Scientist: A strand edge offers backbone hydrogen bonds that water already satisfies, while the side chains around it mix oily and charged surfaces. How does a minibinder match such a site on PerR, the peroxide-responsive repressor from Thermaceae?

The target sequence is: MAKAKERENFRSRLKAVGLRHTLPRERILAYLDRKSIHPTPEELYHGLKKKGYAIGLSTVYLNLQVLRDSGLLWEFKDQKGNTRYDGFTSRHHHLFCLQCGAIEDVLLQELAEFDPEPIRRAVEAMSGWFVEEARLELRGVCPHCQ

The starting binder is: VSRSRRAGSRRLATRRERRRLKRIVREVFRGLDIDVELEFSGNILSATMPDGNVVAFQFRKPAQ

Co-folded model of the target and the binder:
Amino acid sequence: MAKAKERENFRSRLKAVGLRHTLPRERILAYLDRKSIHPTPEELYHGLKKKGYAIGLSTVYLNLQVLRDSGLLWEFKDQKGNTRYDGFTSRHHHLFCLQCGAIEDVLLQELAEFDPEPIRRAVEAMSGWFVEEARLELRGVCPHCQ
Amino acid sequence: VSRSRRAGSRRLATRRERRRLKRIVREVFRGLDIDVELEFSGNILSATMPDGNVVAFQFRKPAQ
Repeated sequence: MAKAKERENFRSRLKAVGLRHTLPRERILAYLDRKSIHPTPEELYHGLKKKGYAIGLSTVYLNLQVLRDSGLLWEFKDQKGNTRYDGFTSRHHHLFCLQCGAIEDVLLQELAEFDPEPIRRAVEAMSGWFVEEARLELRGVCPHCQ
Repeated sequence: VSRSRRAGSRRLATRRERRRLKRIVREVFRGLDIDVELEFSGNILSATMPDGNVVAFQFRKPAQ
């Protein structure tokens, strides 16, 4: 079960983006707060059901969209075109393994030769919109397949 | 205006705004000699390069 301190943390994060705290949103955020987890909506749904939560698949889909639009979740496509979600809010990038299909979190300093920051700044300057993040989704071979 | 921004809700880009943002991102990449395919999901714009690598941008509209 989530500790009272963890529940207060999720409540604070939802309030900061103007969202009402609800059990589905808390449970989704808590599930995605694990390191190196990038589920599809169906994988997330099954994971929540396995924890004993009574939650519908449509509720999972709807709340994932709300949380993504608020900036609390990152949405991306895997190599097969399936939509996946990332609850990790600190800046990181993805490496998609061409051999096993694993998705690895990669930090900015590990990508020194391909830095998206100049592109982020140019897009921000030209559009007049904030670009809160620019993330890389790279194709390669993960350490386990080397 | 600033109170709406403090409420924390993000407004989704309209169809017109998305078209403009796509044009700008395409122009930035063309300046690097890279043609990209562009797709929105919410306020995230993904630019897929010819080698299959992606740069994804999370946009937020300023208050003014």

Colleague: Every structure here is a model, and every effect on binding is calculated rather than measured. The binder's third strand pairs with a PerR strand, and its helix lies against a PerR helix. Each round changes the baseline, meaning the best design so far. Residues are the binder's unless I assign them to the target.

Scientist: What happens with L21K+F29H+E39S?

Colleague: Predicted affinity decreases sharply. In the helix, L21 rests on target W129 and F29 on target I119, while E39 in the first strand has no stable partner. The variant cannot be placed reliably, plausibly because two hydrophobic contacts turn polar.

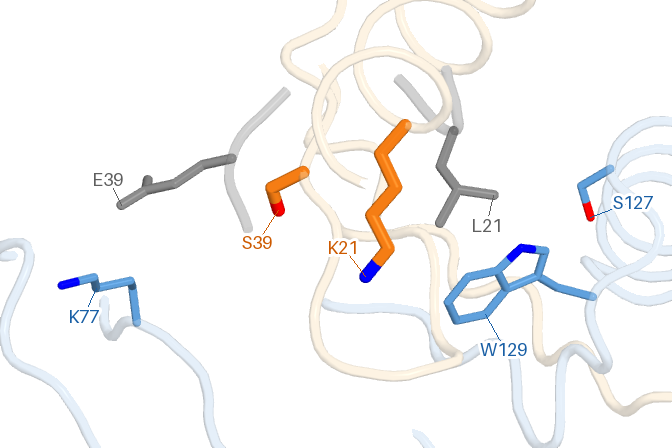
L21K and E39S are overlaid on the earlier pose near target K77, S127 and W129, with old side chains gray, new ones orange and target residues blue. Here and below, any dashes link polar atoms that lie close in one sampled model; the text follows the consensus of the predictions, so the two can differ.

Scientist: And R10L+L21Y+E27Q?

Colleague: It is predicted to bind far more weakly. It replaces loop residue R10, which forms a salt bridge with target E132, and helix residues touching target W129 and M126. With no trustworthy pose, no single change can be blamed.

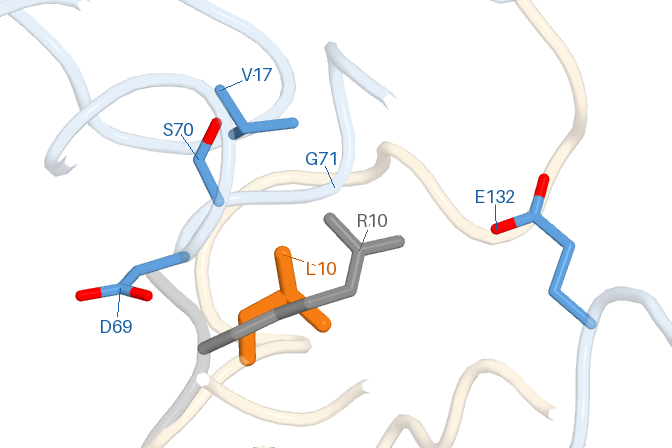
R10L is shown near target D69, S70 and E132.

Scientist: What about L21F+K61L?

Colleague: Computed binding stays about level, so the baseline stands. The larger F21 reaches target V123, S127 and V131 as well as W129, and strand position 61 still touches that tryptophan. But F59 loses target V123 and P62 loses target F130, so packing may merely be redistributed.

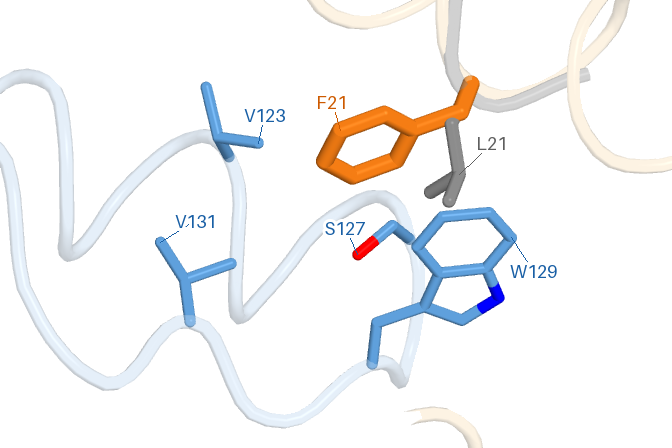
L21F is shown among target V123, S127, W129 and V131.

Scientist: How does A7I+F59W fare?

Colleague: It is inferior by the score. In the loop, I7 only grazes target V66. On the pairing strand, W59 keeps the phenylalanine's contacts with target V123, W129 and V131 and adds target S127. These contacts don't explain the decline, though the bigger ring may fit less comfortably.

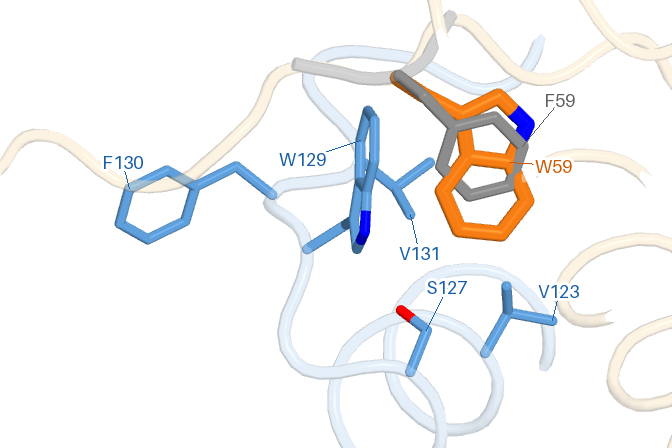
F59W is shown with target V123, S127, W129 and V131.

Scientist: What does I24Q+Q58R do?

Colleague: It is expected to enhance affinity and becomes the baseline. Q24 keeps the helix against target M126 and S127 and adds a hydrogen bond to the methionine's backbone. R58 preserves the strand pairing and contact with target W74, while gaining hydrogen bonds to the backbone of target R68 and L73 and a salt bridge with target E132. Both side chains can pack while donating hydrogen bonds, so either could be responsible.

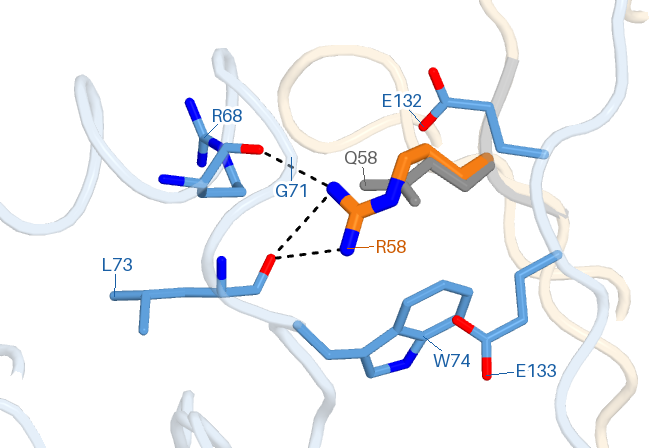
Q58R is shown with target R68, L73, W74 and E132.

Scientist: And A13G+E17D+E39S?

Colleague: Predicted affinity hardly moves, and the changes are dropped. Loop position 13 loses target W129, the shorter D17 in the helix still reaches it, and position 39 gives up a faint touch on target K77. Those lost contacts seem to matter little.

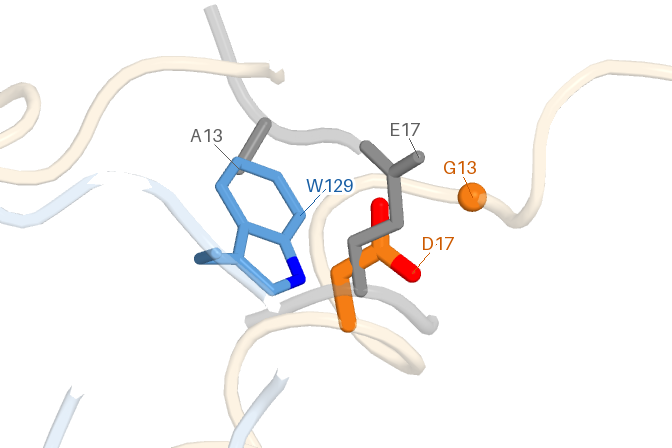
E17D and A13G are shown beside target W129.

Scientist: What comes of L12P+S41R+P62R?

Colleague: It is roughly equal by the score, so the baseline holds. In the first strand, R41 trades serine's hydrogen bonds to target R68 and E75 for a salt bridge with the latter. R62 bonds to the backbone of target G128, while loop position 12 nearly lets go of target D69. Gains and losses may cancel.

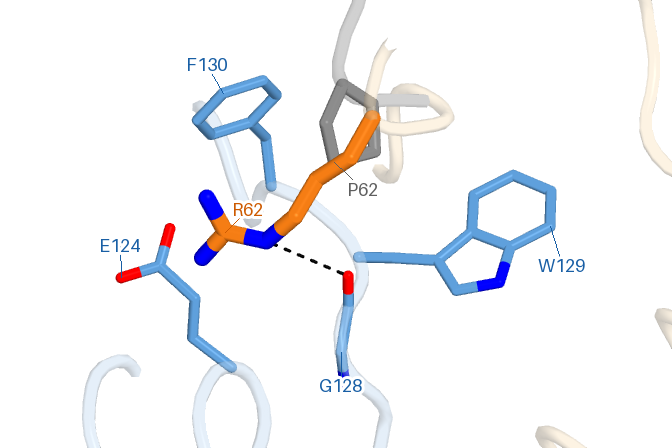
P62R is shown with target G128, W129 and F130.

Scientist: How about L12N+Q24L+R58I?

Colleague: Computed binding goes down steeply, and no dependable pose emerges. Leucine and isoleucine cannot make the side-chain hydrogen bonds of Q24 and R58, a likely cause, though the leucine resting on target D69 is replaced too.

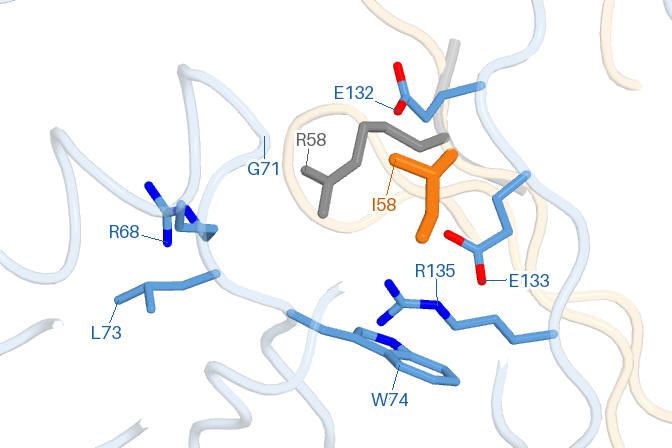
R58I is shown near target R68, L73, W74 and E132.

Scientist: And S4W+R5F?

Colleague: Predicted affinity is essentially unchanged, and neither is kept. These loop positions have no lasting contact with PerR before or after, so the rings apparently have nothing to pack against.

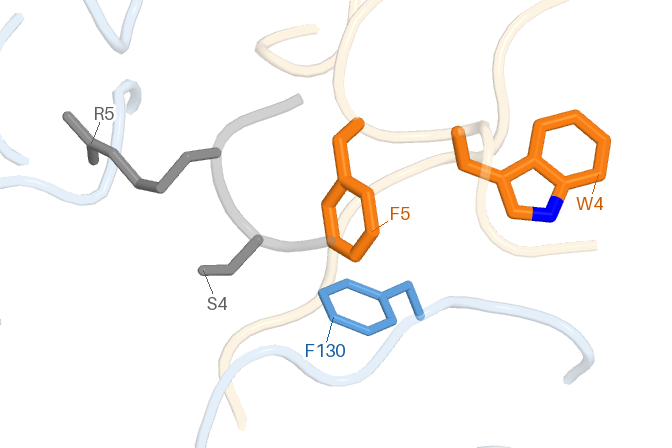
R5F and S4W are shown with target F130, the old binder overlaid on the new pose.

Scientist: What is the result of A7R+R10Y+A13P?

Colleague: Predicted affinity increases, and all three loop changes enter the baseline. R7 brushes target V17 and G18. Y10 stays against target S70 but loses arginine's hydrogen bond there and its salt bridge with target E132. P13 touches target W129, as alanine does. The contacts don't account for the gain; perhaps proline stiffens the loop usefully.

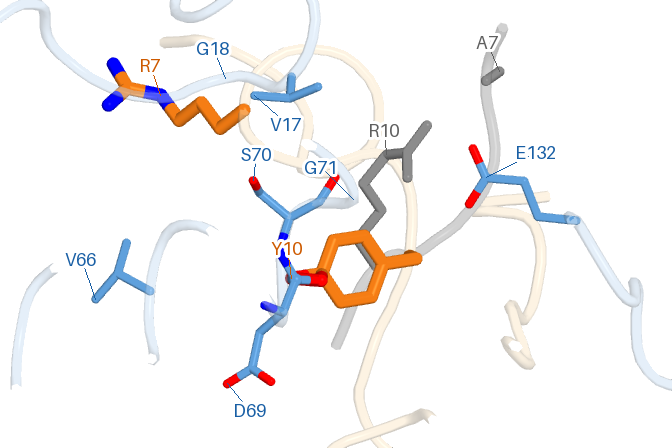
R10Y and A7R are shown with target V17, G18, S70 and E132.

Scientist: What about N53V+R58Q?

Colleague: That pair is expected to reduce affinity greatly. Both lie on the pairing strand. V53 still meets target L138 but loses the hydrogen bond to target R139's backbone. Q58 retains the pairing and the bond to target R68, yet loses the bond to target L73 and the salt bridge. These polar links probably matter, although the round doesn't separate them.

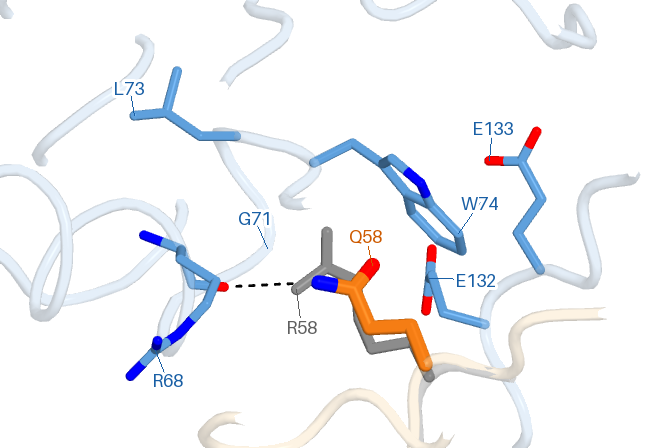
R58Q is shown with target R68, L73, W74 and E132.

Scientist: How does N43Q+F59H do?

Colleague: It is far inferior by the score. Q43, in a loop, gains a hydrogen bond to target D69's backbone, but H59 keeps only target W129, losing target V123 and V131. S41 and R58 also lose their bonds to target R68. Histidine is probably too small and polar for that hydrophobic patch.

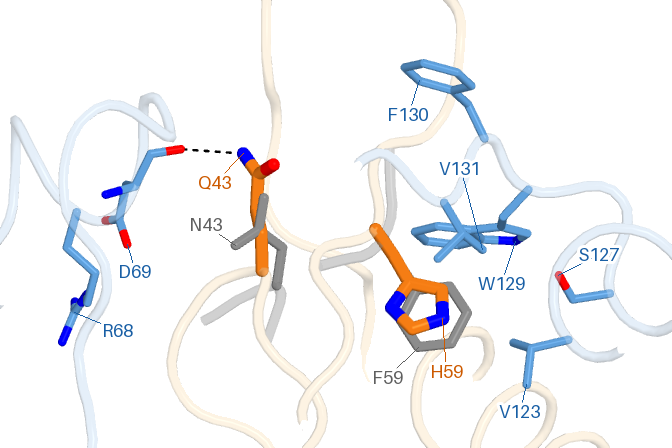
F59H and N43Q are shown with target R68, D69, V123, W129 and V131.

Scientist: And Q24F+V25Y+D51Q?

Colleague: It is predicted to bind much more weakly, with no reliable placement. Phenylalanine cannot make Q24's hydrogen bond to target M126, and tyrosine may crowd the spot where V25 meets target V123. Loop residue D51 has no stable target contact, but its change could contribute.

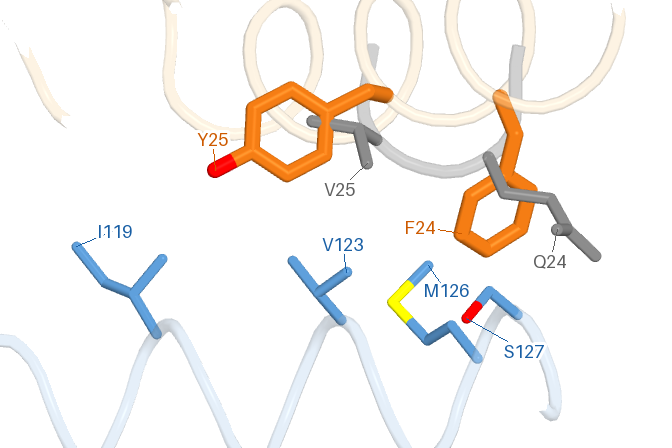
Q24F and V25Y are shown near target I119, V123, M126 and S127.

Scientist: What happens with G8L+P13L?

Colleague: Computed binding goes down. L8 gains only glancing contact with target A16 and V17, and L13 still meets target W129. The contacts offer no clear cause; glycine and proline may support a loop shape that leucines don't.

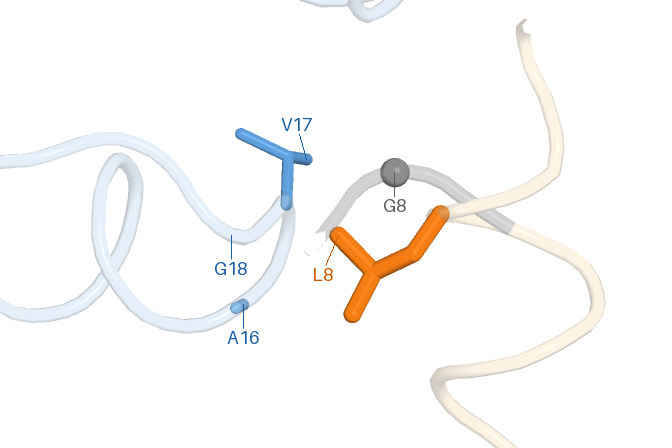
G8L is shown beside target A16, V17 and G18.

Scientist: And with R7Y+L21I?

Colleague: It is predicted to bind more tightly and becomes the baseline. Where R7 merely skims the surface, Y7 settles against target L19, D69 and S70. I21 keeps the helix's contact with target W129. The ring's new packing is an appealing explanation, but neither change is tested alone.

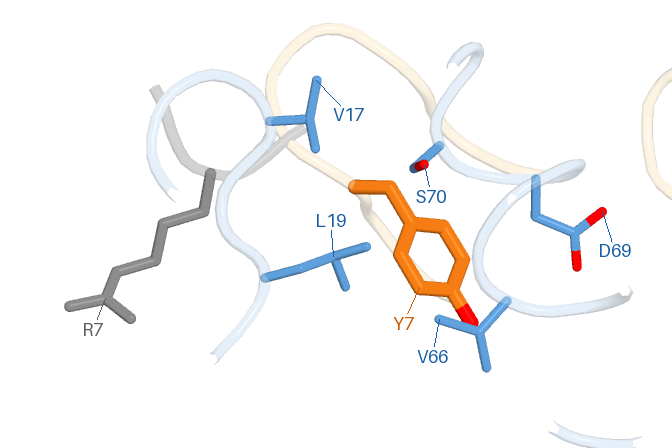
R7Y is shown with target L19, D69 and S70, the old binder overlaid on the new pose.

Scientist: What does R11A+P62L give?

Colleague: Predicted affinity decreases. R11 in the loop and P62 at the strand's end both lie against target W129; A11 scarcely reaches it, and L62 has no stable contact. Backbone hydrogen bonds from G52 to target R139 and from K61 to target F130 also vanish, suggesting that the pairing loosens at both ends.

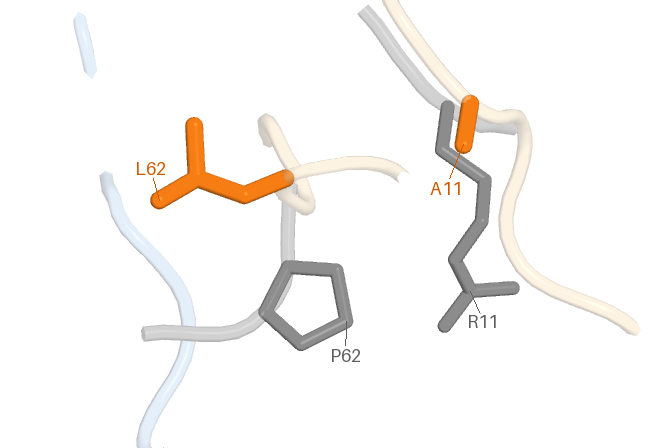
P62L and R11A are shown with the old binder overlaid on the new pose and no target residue near enough to draw.

Scientist: Which design is best overall?

Colleague: The one carrying A7Y+R10Y+A13P+L21I+I24Q+Q58R. It is far superior to the start by the score, and its interface is modelled with confidence.

Its sequence is: VSRSRRYGSYRLPTRRERRRIKRQVREVFRGLDIDVELEFSGNILSATMPDGNVVAFRFRKPAQ

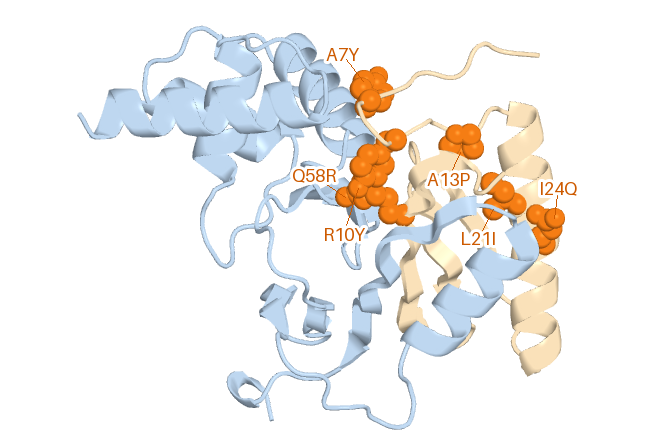
The final complex is shown with the target pale blue, the binder pale orange and side chains differing from the start as orange spheres.

Scientist: So what does this target want from a binder?

Colleague: The predictions favor a strand paired along target F130 to R139, with F57 and F59 covering the hydrophobic surface around target V123 and V131. Helix residues V25, V28 and F29 extend that cover to target I119, while R11, P13, I21 and P62 surround target W129. They also favor hydrogen-bonding side chains that reach PerR's backbone, namely Q24, N53 and R58, and a loop with tyrosines at 7 and 10 and glycine at 8.

Because the changes come in groups, the cautions are inferences: avoid polar replacements at 21 and 29, hydrophobic ones at 24, 53 and 58, a bulky ring at 25, and histidine or tryptophan at 59. Extra contacts alone don't ensure higher predicted affinity.